Mutating an antibody Fv against a phage-related protein

The target, a phage-related protein from Hyphomicrobiales (possibly one domain of it): MLKIAHLLKIIDAYRIATGLTDSSVSTYVFNSGKRICNLRKGRGIEVKTFNHAFYWFSDHWPEGVQWPSDIPRPSLKEESVPLSTKALKQQHQQPGRVYGTDSRTN

The starting antibody Fv: VH: QVQLVQSGAEVKKPGSSVKVSCKASGGRLYKSIISWVRQAPGQGLEWMGGIFPMHGTTNYAQKFQGRVTITADESTSTAYMELSSLRSEDTAVYYCARLIVLGPYQKFLYVWGQGTMVTVSS VL: QSVLTQPPSVSGAPGQRVTISCTGGNSYIGAGYYVHWYQQLPGAAPKLLIYGNSNRASGVPDRFSGSQSGTSASLAITGLQADDEADYYCQSAGSSGMGLFFGGGTQLTVL

Predicted starting complex, target first:
Amino acid sequence: MLKIAHLLKIIDAYRIATGLTDSSVSTYVFNSGKRICNLRKGRGIEVKTFNHAFYWFSDHWPEGVQWPSDIPRPSLKEESVPLSTKALKQQHQQPGRVYGTDSRTN
Amino acid sequence: QVQLVQSGAEVKKPGSSVKVSCKASGGRLYKSIISWVRQAPGQGLEWMGGIFPMHGTTNYAQKFQGRVTITADESTSTAYMELSSLRSEDTAVYYCARLIVLGPYQKFLYVWGQGTMVTVSS
Amino acid sequence: QSVLTQPPSVSGAPGQRVTISCTGGNSYIGAGYYVHWYQQLPGAAPKLLIYGNSNRASGVPDRFSGSQSGTSASLAITGLQADDEADYYCQSAGSSGMGLFFGGGTQLTVL
Repeated sequence: MLKIAHLLKIIDAYRIATGLTDSSVSTYVFNSGKRICNLRKGRGIEVKTFNHAFYWFSDHWPEGVQWPSDIPRPSLKEESVPLSTKALKQQHQQPGRVYGTDSRTN
Repeated sequence: QVQLVQSGAEVKKPGSSVKVSCKASGGRLYKSIISWVRQAPGQGLEWMGGIFPMHGTTNYAQKFQGRVTITADESTSTAYMELSSLRSEDTAVYYCARLIVLGPYQKFLYVWGQGTMVTVSS
Repeated sequence: QSVLTQPPSVSGAPGQRVTISCTGGNSYIGAGYYVHWYQQLPGAAPKLLIYGNSNRASGVPDRFSGSQSGTSASLAITGLQADDEADYYCQSAGSSGMGLFFGGGTQLTVL
């Protein structure tokens, strides 16, 4: 099962390659510059938004940059319907939240 | 494998600007991190900056901050490097190359453009 | 001053072994930064030879090898050939995002 610590590891790898700040990445992924900072402080996130972030990074991942090898990468094909949109609607009648441990790796 | 094809040689006067293009052949630049490196005659390689075209995000070497502008055009799969306020010491071959990142301590350039000679003379 | 220091030149006879050093100190190579090597033939763009200290790029013959120890990395060329005459650059990741540091380059002459 994916955890907030896995998402933070993906965010860190994205920032290492691009030189972006947490605030900038947060704005691109969540339309809010504070989401990643809040996740690092241990704030929760809605399950739908959490799952969307993994697909967002997979879809926007720079070529030639190593995806963290211990984290499954969502499979995206141009002719495929993204699993997350359809599967999330079928699995969720109401939003849930995901809470992570406050682990900081720099 | 994507190839990078650069614009032709240019001769410029001091105080002017030059804009060098770097076009992806056989693919798109949209998800590629493109670096710009220059080499003055008889000198070594010098990193100038780079771009991730998807966001238009740039990093510049401190030496060139304020004089270099790196952009990309998604519709033409072309990156550009513009250097302003040219001086004779800006005479160099300018290269674009694709960045590979395997970790925070492992970043390198794999696919290089052929280079663009820019000569700055009065 | 360059973060990565290379000798300005080295030379060798055909068939011999030469080494090219790249010294980066405790803050870079000594702190675990990887060294990558490029060959630049006369009039050509640089070409990746070695990445990650010791991994050969595709198509690079096994007589080219890389190693790292302490604060230094080394490129070794065995069975030296006339067409190995080129400039060789070491390179590491820079301190920020997309940033890169190059060594000053080493001119290899084949006598």

Each chain is numbered sequentially. H: and L: mark the antibody's heavy and light chains, and target residues have no prefix. All structures were computed, and every effect on binding was judged from those models rather than measured.

The site comprised the helical stretch Y14 to T18, the loop residues G19 and L20, the helical residues Y28, W56, D59 and H60, and the loop from W61 to Q66. In each round, a variant was compared with the incumbent, the best design so far.

Round 1. H:I100L altered a CDR-H3 residue that rested against G64. In this binder, the mutation was predicted to reduce binding. Leucine still met G64, so the contacts did not explain the loss. Moving the side-chain branch away from the backbone may have suited the loop less well.

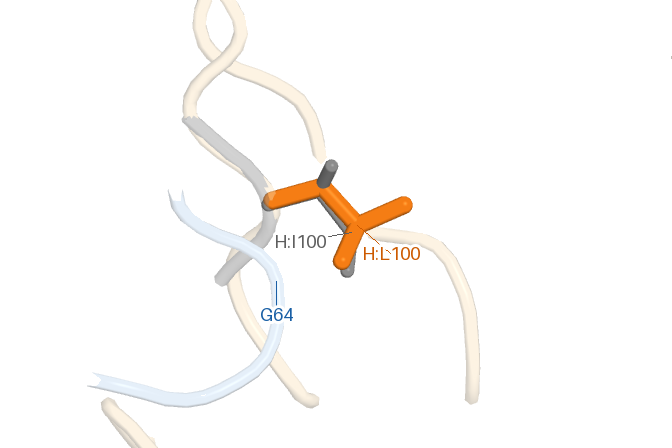
H:I100L beside G64, with the old side chain gray, the new one orange and the target blue. Here and below, any dashes link polar atoms that lie close in one sampled model; the text goes by what most predictions agree on, which may be fewer bonds.

Round 2. H:P104A replaced a CDR-H3 proline lying against I16. Taken alone, the variant was expected to bind about as tightly as the incumbent. Alanine kept the contact, suggesting that the proline ring was dispensable. The starting design remained the incumbent.

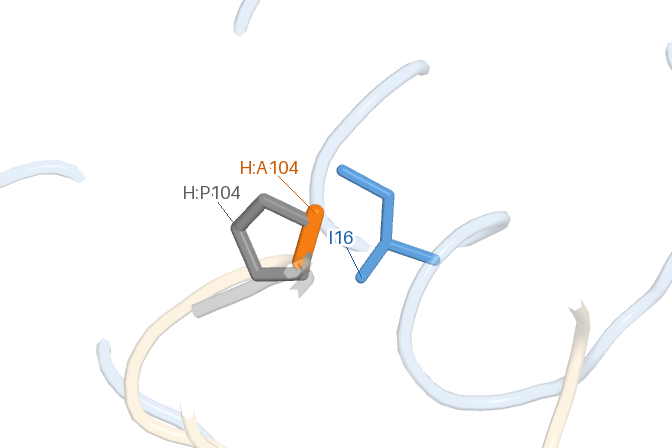
H:P104A beside I16.

Round 3. H:P104A/L:S96I combined the same alanine with a mutation at a CDR-L3 serine that had no steady target contact. The pair was predicted to come out ahead, and became the incumbent. L:I96 settled against I16 while H:A104 only grazed it. L:G97 gained a backbone-to-backbone hydrogen bond with I16, and H:H55 lost its packing against Y14. Since H:P104A alone had been neutral, the gain probably came from giving I16 a hydrophobic partner, although L:S96I was never tried separately.

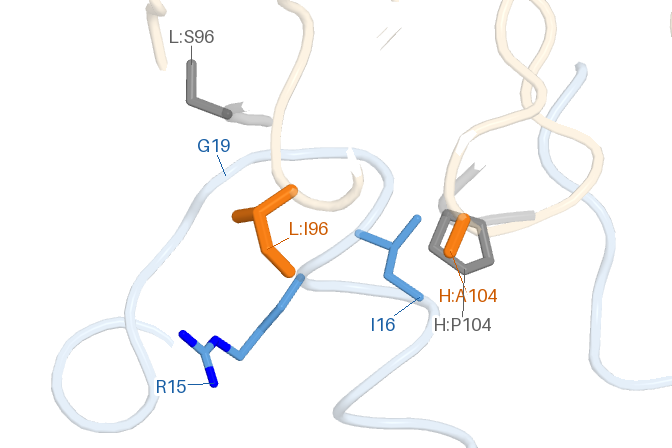
L:S96I and H:P104A near R15, I16 and G19, with the old binder laid onto the new pose.

Round 4. H:T57W/H:L99N changed a CDR-H2 threonine touching L20 and a CDR-H3 leucine at the fringe of E63 and G64. Together they seemed to hurt predicted binding. Tryptophan spread across Y14, T18, L20 and Y28 and hydrogen-bonded to Y28, while H:N99 stayed peripheral. The broader contact brought no net benefit, but neither mutation could be blamed individually.

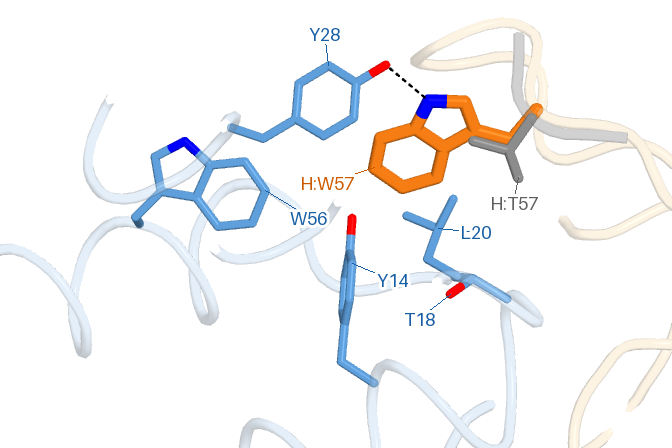
H:T57W among Y14, T18, L20, Y28 and W56.

Round 5. H:I33M altered the CDR-H1 residue seated against A17 and P62. The computed comparison gave the advantage to the incumbent. Methionine kept both partners and reached T18, while close packing against I16 passed from H:K107 to H:A104. A long, flexible side chain may have fitted this spot less snugly than a compact, branched one.

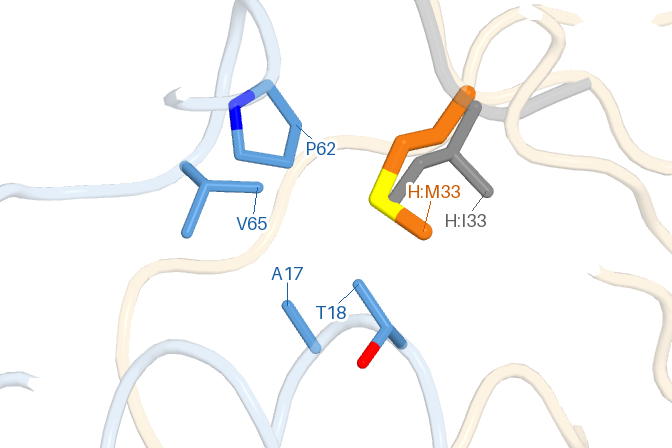
H:I33M near A17, T18, P62 and V65.

Round 6. H:N59V replaced a CDR-H2 asparagine that hydrogen-bonded to the backbone of T18. This made the binder far worse in the prediction. Valine found no lasting contact, and L:I96 lost I16. A hydrocarbon side chain cannot hydrogen-bond, so the mutation probably left the backbone at the helix end short of a polar partner.

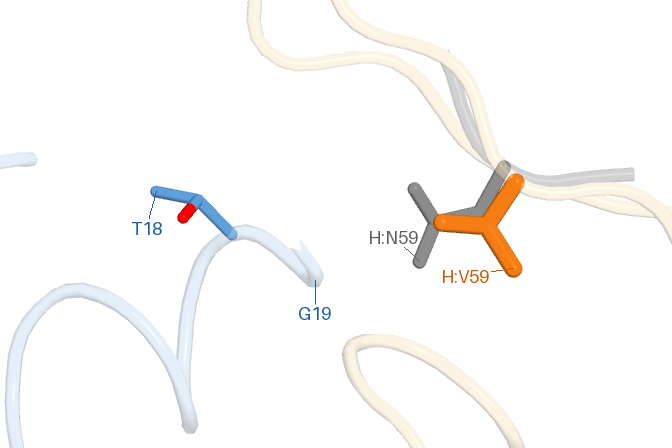
H:N59V near T18 and G19.

Round 7. H:K107F changed a CDR-H3 lysine that both lay against I16 and hydrogen-bonded to its backbone. In this binder, the mutation left predicted binding essentially unaltered. Phenylalanine kept the packing without the bond, and H:H55 picked up L20. The ring's nonpolar surface may have compensated, but the incumbent kept its lysine.

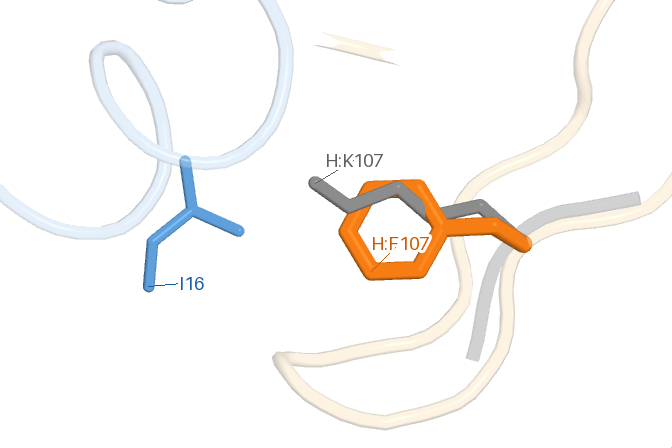
H:K107F beside I16.

Round 8. L:G97I added a side chain to the CDR-L3 glycine whose backbone bonded to that of I16. The variant was expected to bind less tightly than the incumbent. Isoleucine touched I16 and G19, H:H55 gained Y14 and L20, and H:T57 bonded to the T18 backbone. However, the original backbone bond disappeared, and both H:K107 and L:I96 lost I16. The added bulk probably disturbed the close fit around that residue.

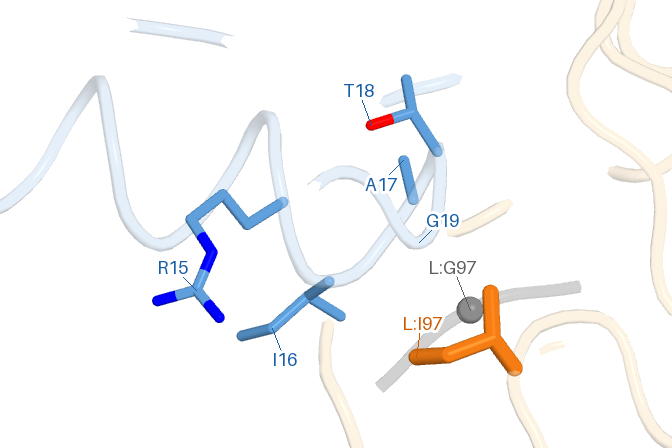
L:G97I beside R15, I16, A17, T18 and G19.

Round 9. L:M98Y replaced a CDR-L3 methionine resting on T18. The models placed the variant behind the incumbent. Tyrosine kept that contact and added a hydrogen bond to the T18 backbone, but L:I96 lost I16. Accommodating the rigid ring may have cost more than the bond returned.

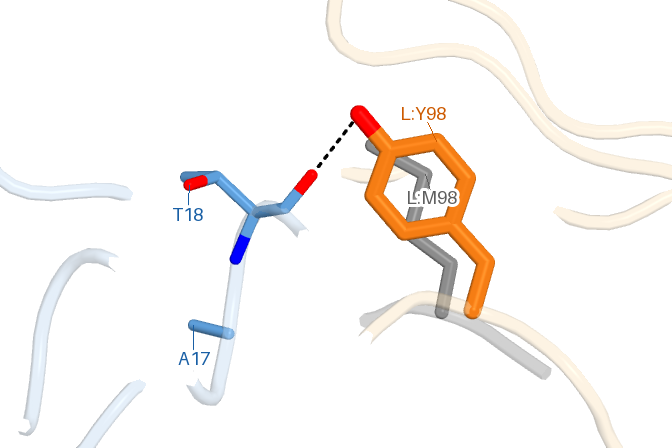
L:M98Y near A17 and T18.

Round 10. H:F52N/H:L99N changed the CDR-H2 phenylalanine spanning T18 and P62, along with the leucine bordering E63 and G64. The pair seemed to hurt predicted binding severely. The variant could not be placed reliably on the target, so no new contacts could be read. Losing the aromatic ring was a plausible cause, since H:L99N had accompanied a smaller loss in round 4, but neither mutation was isolated.

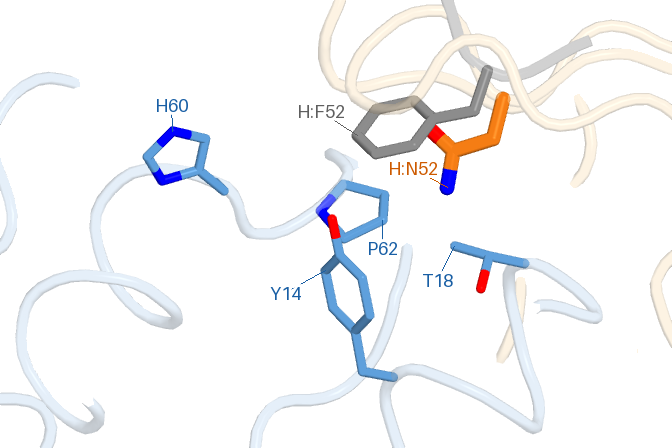
H:F52N near Y14, T18, H60 and P62, with the variant laid onto the earlier design's pose.

Round 11. H:K107L returned to the lysine that touched I16 and bonded to its backbone. Predicted binding favored the incumbent. Leucine still touched I16, H:T57 gained Y28 and L:I96 gained R15, but L:G97 lost its backbone bond and L:M98 left T18. Phenylalanine had given up the lysine's hydrogen bond without penalty, so the disturbance of CDR-L3 was the likelier explanation.

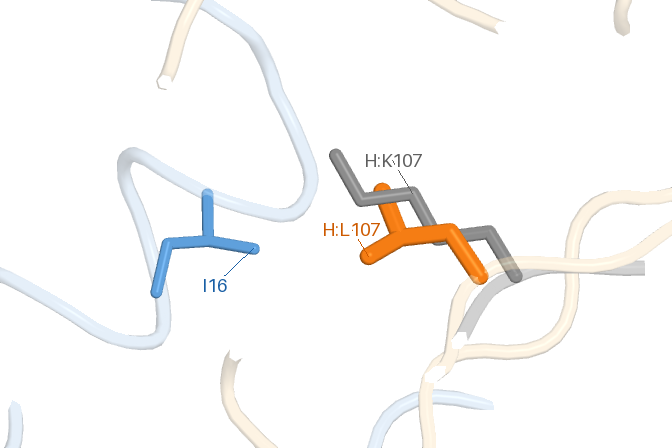
H:K107L beside I16.

Round 12. H:L102S replaced a CDR-H3 leucine that only brushed Q66. The mutation made the binder worse in the models. Serine formed a hydrogen bond with Q66, so the contacts offered no explanation. Such a bond may gain little where water competes for both partners.

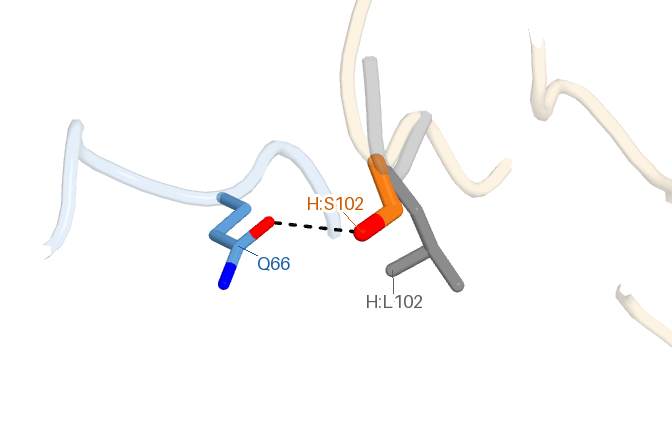
H:L102S beside Q66.

Round 13. H:F52W enlarged the ring lying across T18 and P62. In this binder, it reduced predicted binding. Tryptophan kept both contacts and added Y14, H60 and W61, but the salt bridge between H:R98 and E63 was lost. The larger ring may have shifted the fit against the target loop.

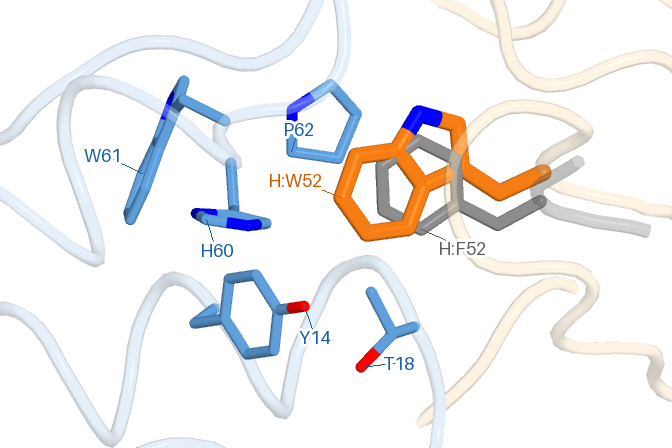
H:F52W among Y14, T18, H60, W61 and P62.

Round 14. H:I100T revisited the isoleucine against G64. Taken alone, the variant was expected to bind about as tightly as the incumbent, and it was not carried forward. Threonine scarcely reached G64, while H:H55 regained Y14. Isoleucine and threonine both branch at the beta carbon and leucine does not, so shape near the backbone may have mattered more than the contact.

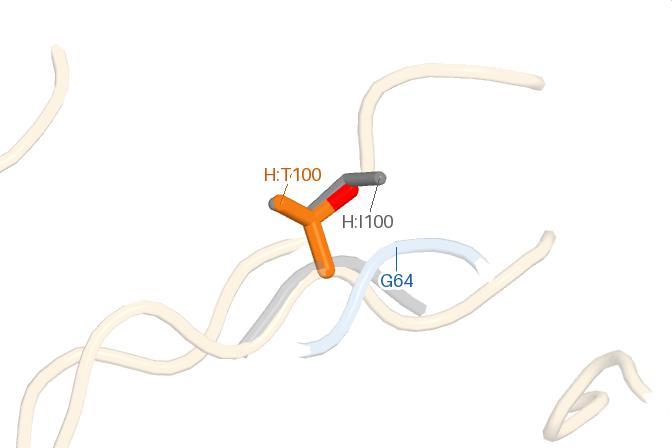
H:I100T beside G64.

Round 15. H:I33L again altered the residue against A17 and P62. The variant came out ahead in the prediction and became the incumbent. Leucine kept the same partners, and H:H55 recovered its packing against Y14. That recovery had brought no net gain in round 14, so the contacts explained little. Leucine perhaps fitted more closely than isoleucine without methionine's extra length and flexibility.

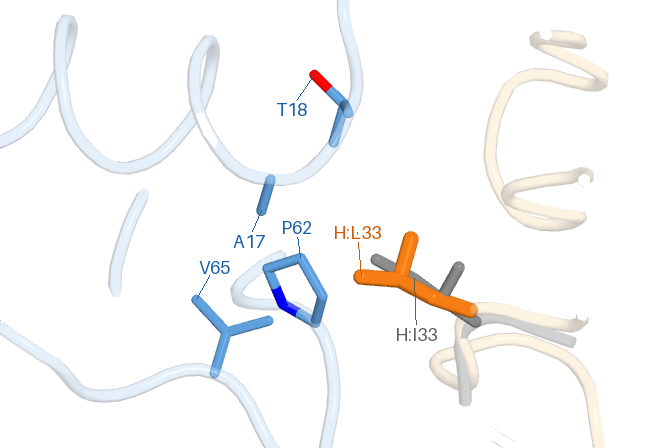
H:I33L near A17, T18, P62 and V65.

Round 16. H:R28K/L:G97S changed a CDR-H1 arginine at the edge of E63 and the glycine bonded to the I16 backbone. The pair seemed to hurt computed binding. Lysine remained peripheral, and serine hydrogen-bonded to the backbones of I16, A17 and G19. Yet H:K107 lost its bond to I16, L:I96 lost its contact there, and H:H55 traded packing on Y14 for L20. The losses at I16 echoed round 8 and pointed toward the serine, without excluding H:R28K.

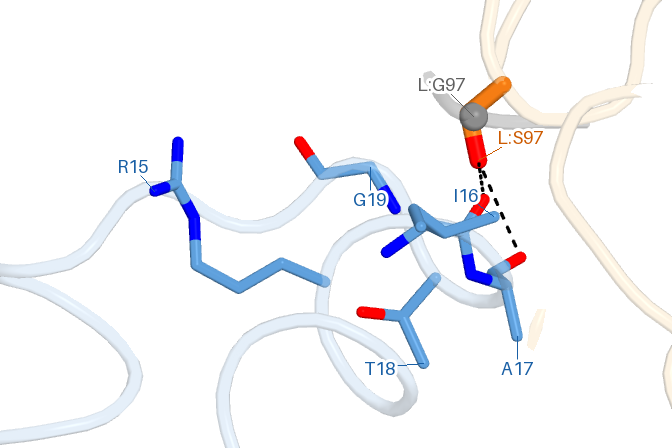
L:G97S beside R15, I16, A17, T18 and G19.

Round 17. L:G97I again replaced the glycine bonded to I16, now in the design carrying H:L33. The computed advantage went to the incumbent by a wide margin. Isoleucine touched only G19, and the backbone bond vanished along with the H:K107 bond and the L:I96 contact to I16. H:H55 also exchanged W56 for L20. There appeared to be little room for a side chain here.

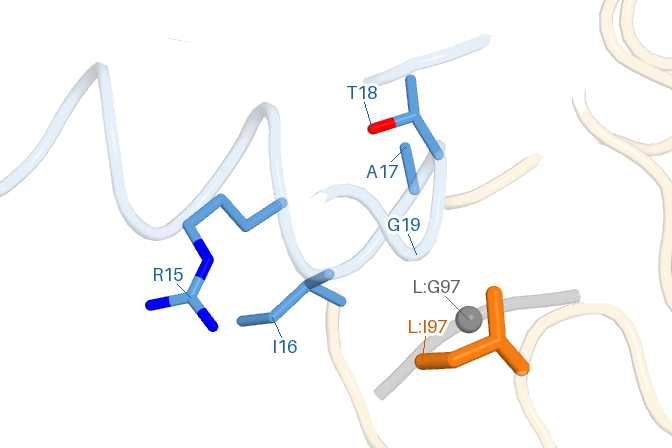
L:G97I in the H:L33 design, beside R15, I16, A17, T18 and G19.

Round 18. H:T57N replaced the CDR-H2 threonine touching L20. The mutation was predicted to make the Fv a better binder, and the variant became the incumbent. Asparagine kept L20 and hydrogen-bonded to the T18 backbone, although H:H55 lost its packing against Y14 and L:M98 left T18. Backbone carbonyls at a helix's C-terminal end lack their usual partners, which probably made an amide useful here.

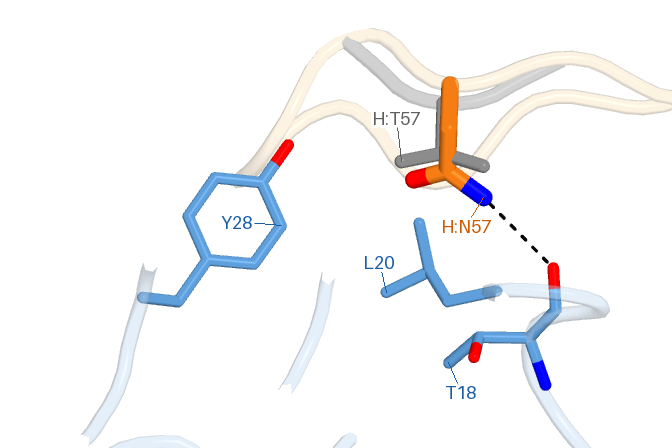
H:T57N near T18, L20 and Y28.

The best design carried H:I33L/H:T57N/H:P104A/L:S96I. It had a confidently modelled interface and was predicted to bind far better than the start.

Its sequence: VH: QVQLVQSGAEVKKPGSSVKVSCKASGGRLYKSLISWVRQAPGQGLEWMGGIFPMHGNTNYAQKFQGRVTITADESTSTAYMELSSLRSEDTAVYYCARLIVLGAYQKFLYVWGQGTMVTVSS VL: QSVLTQPPSVSGAPGQRVTISCTGGNSYIGAGYYVHWYQQLPGAAPKLLIYGNSNRASGVPDRFSGSQSGTSASLAITGLQADDEADYYCQSAGSIGMGLFFGGGTQLTVL

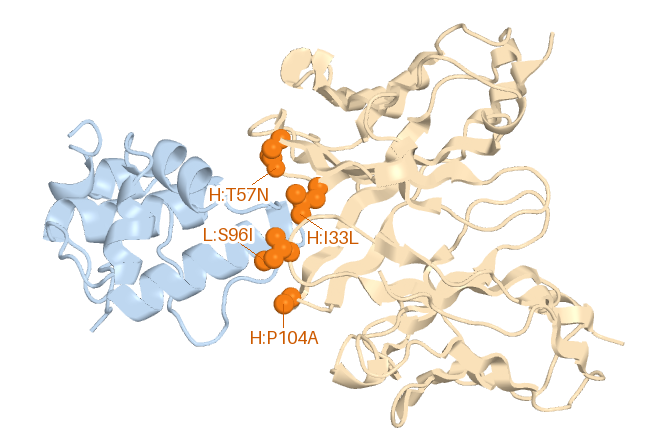
The final complex, with the target pale blue, the binder pale orange and side chains that differ from the start as orange spheres.

For this target, the predictions favored a close fit around the helix end from I16 to T18. I16 was best served by a hydrophobic partner at L:96, glycine at L:97, a small residue such as alanine at H:104, and lysine or phenylalanine at H:107. The T18 backbone favored polar partners, with asparagine preferred at both H:57 and H:59, although the H:N59 bond was not evident in the final model. The nonpolar surface of A17, T18 and P62 suited leucine at H:33 and phenylalanine at H:52, and H:100 appeared to prefer a beta-branched residue.

Other contacts persisted from start to finish but were never probed by mutation: H:K31 with D59 and E63, H:S32 with E63, H:M54 with H60, H:H55 with Y14, Y28 and W56, and H:V101 with A17 and G64 to Q66.

The predictions argued against side chains at L:97, larger rings at H:52 or L:98, methionine at H:33, valine at H:59, serine at H:102 and leucine at H:100 or H:107. Extra contacts were a poor guide, especially when they came at the expense of the fit around I16.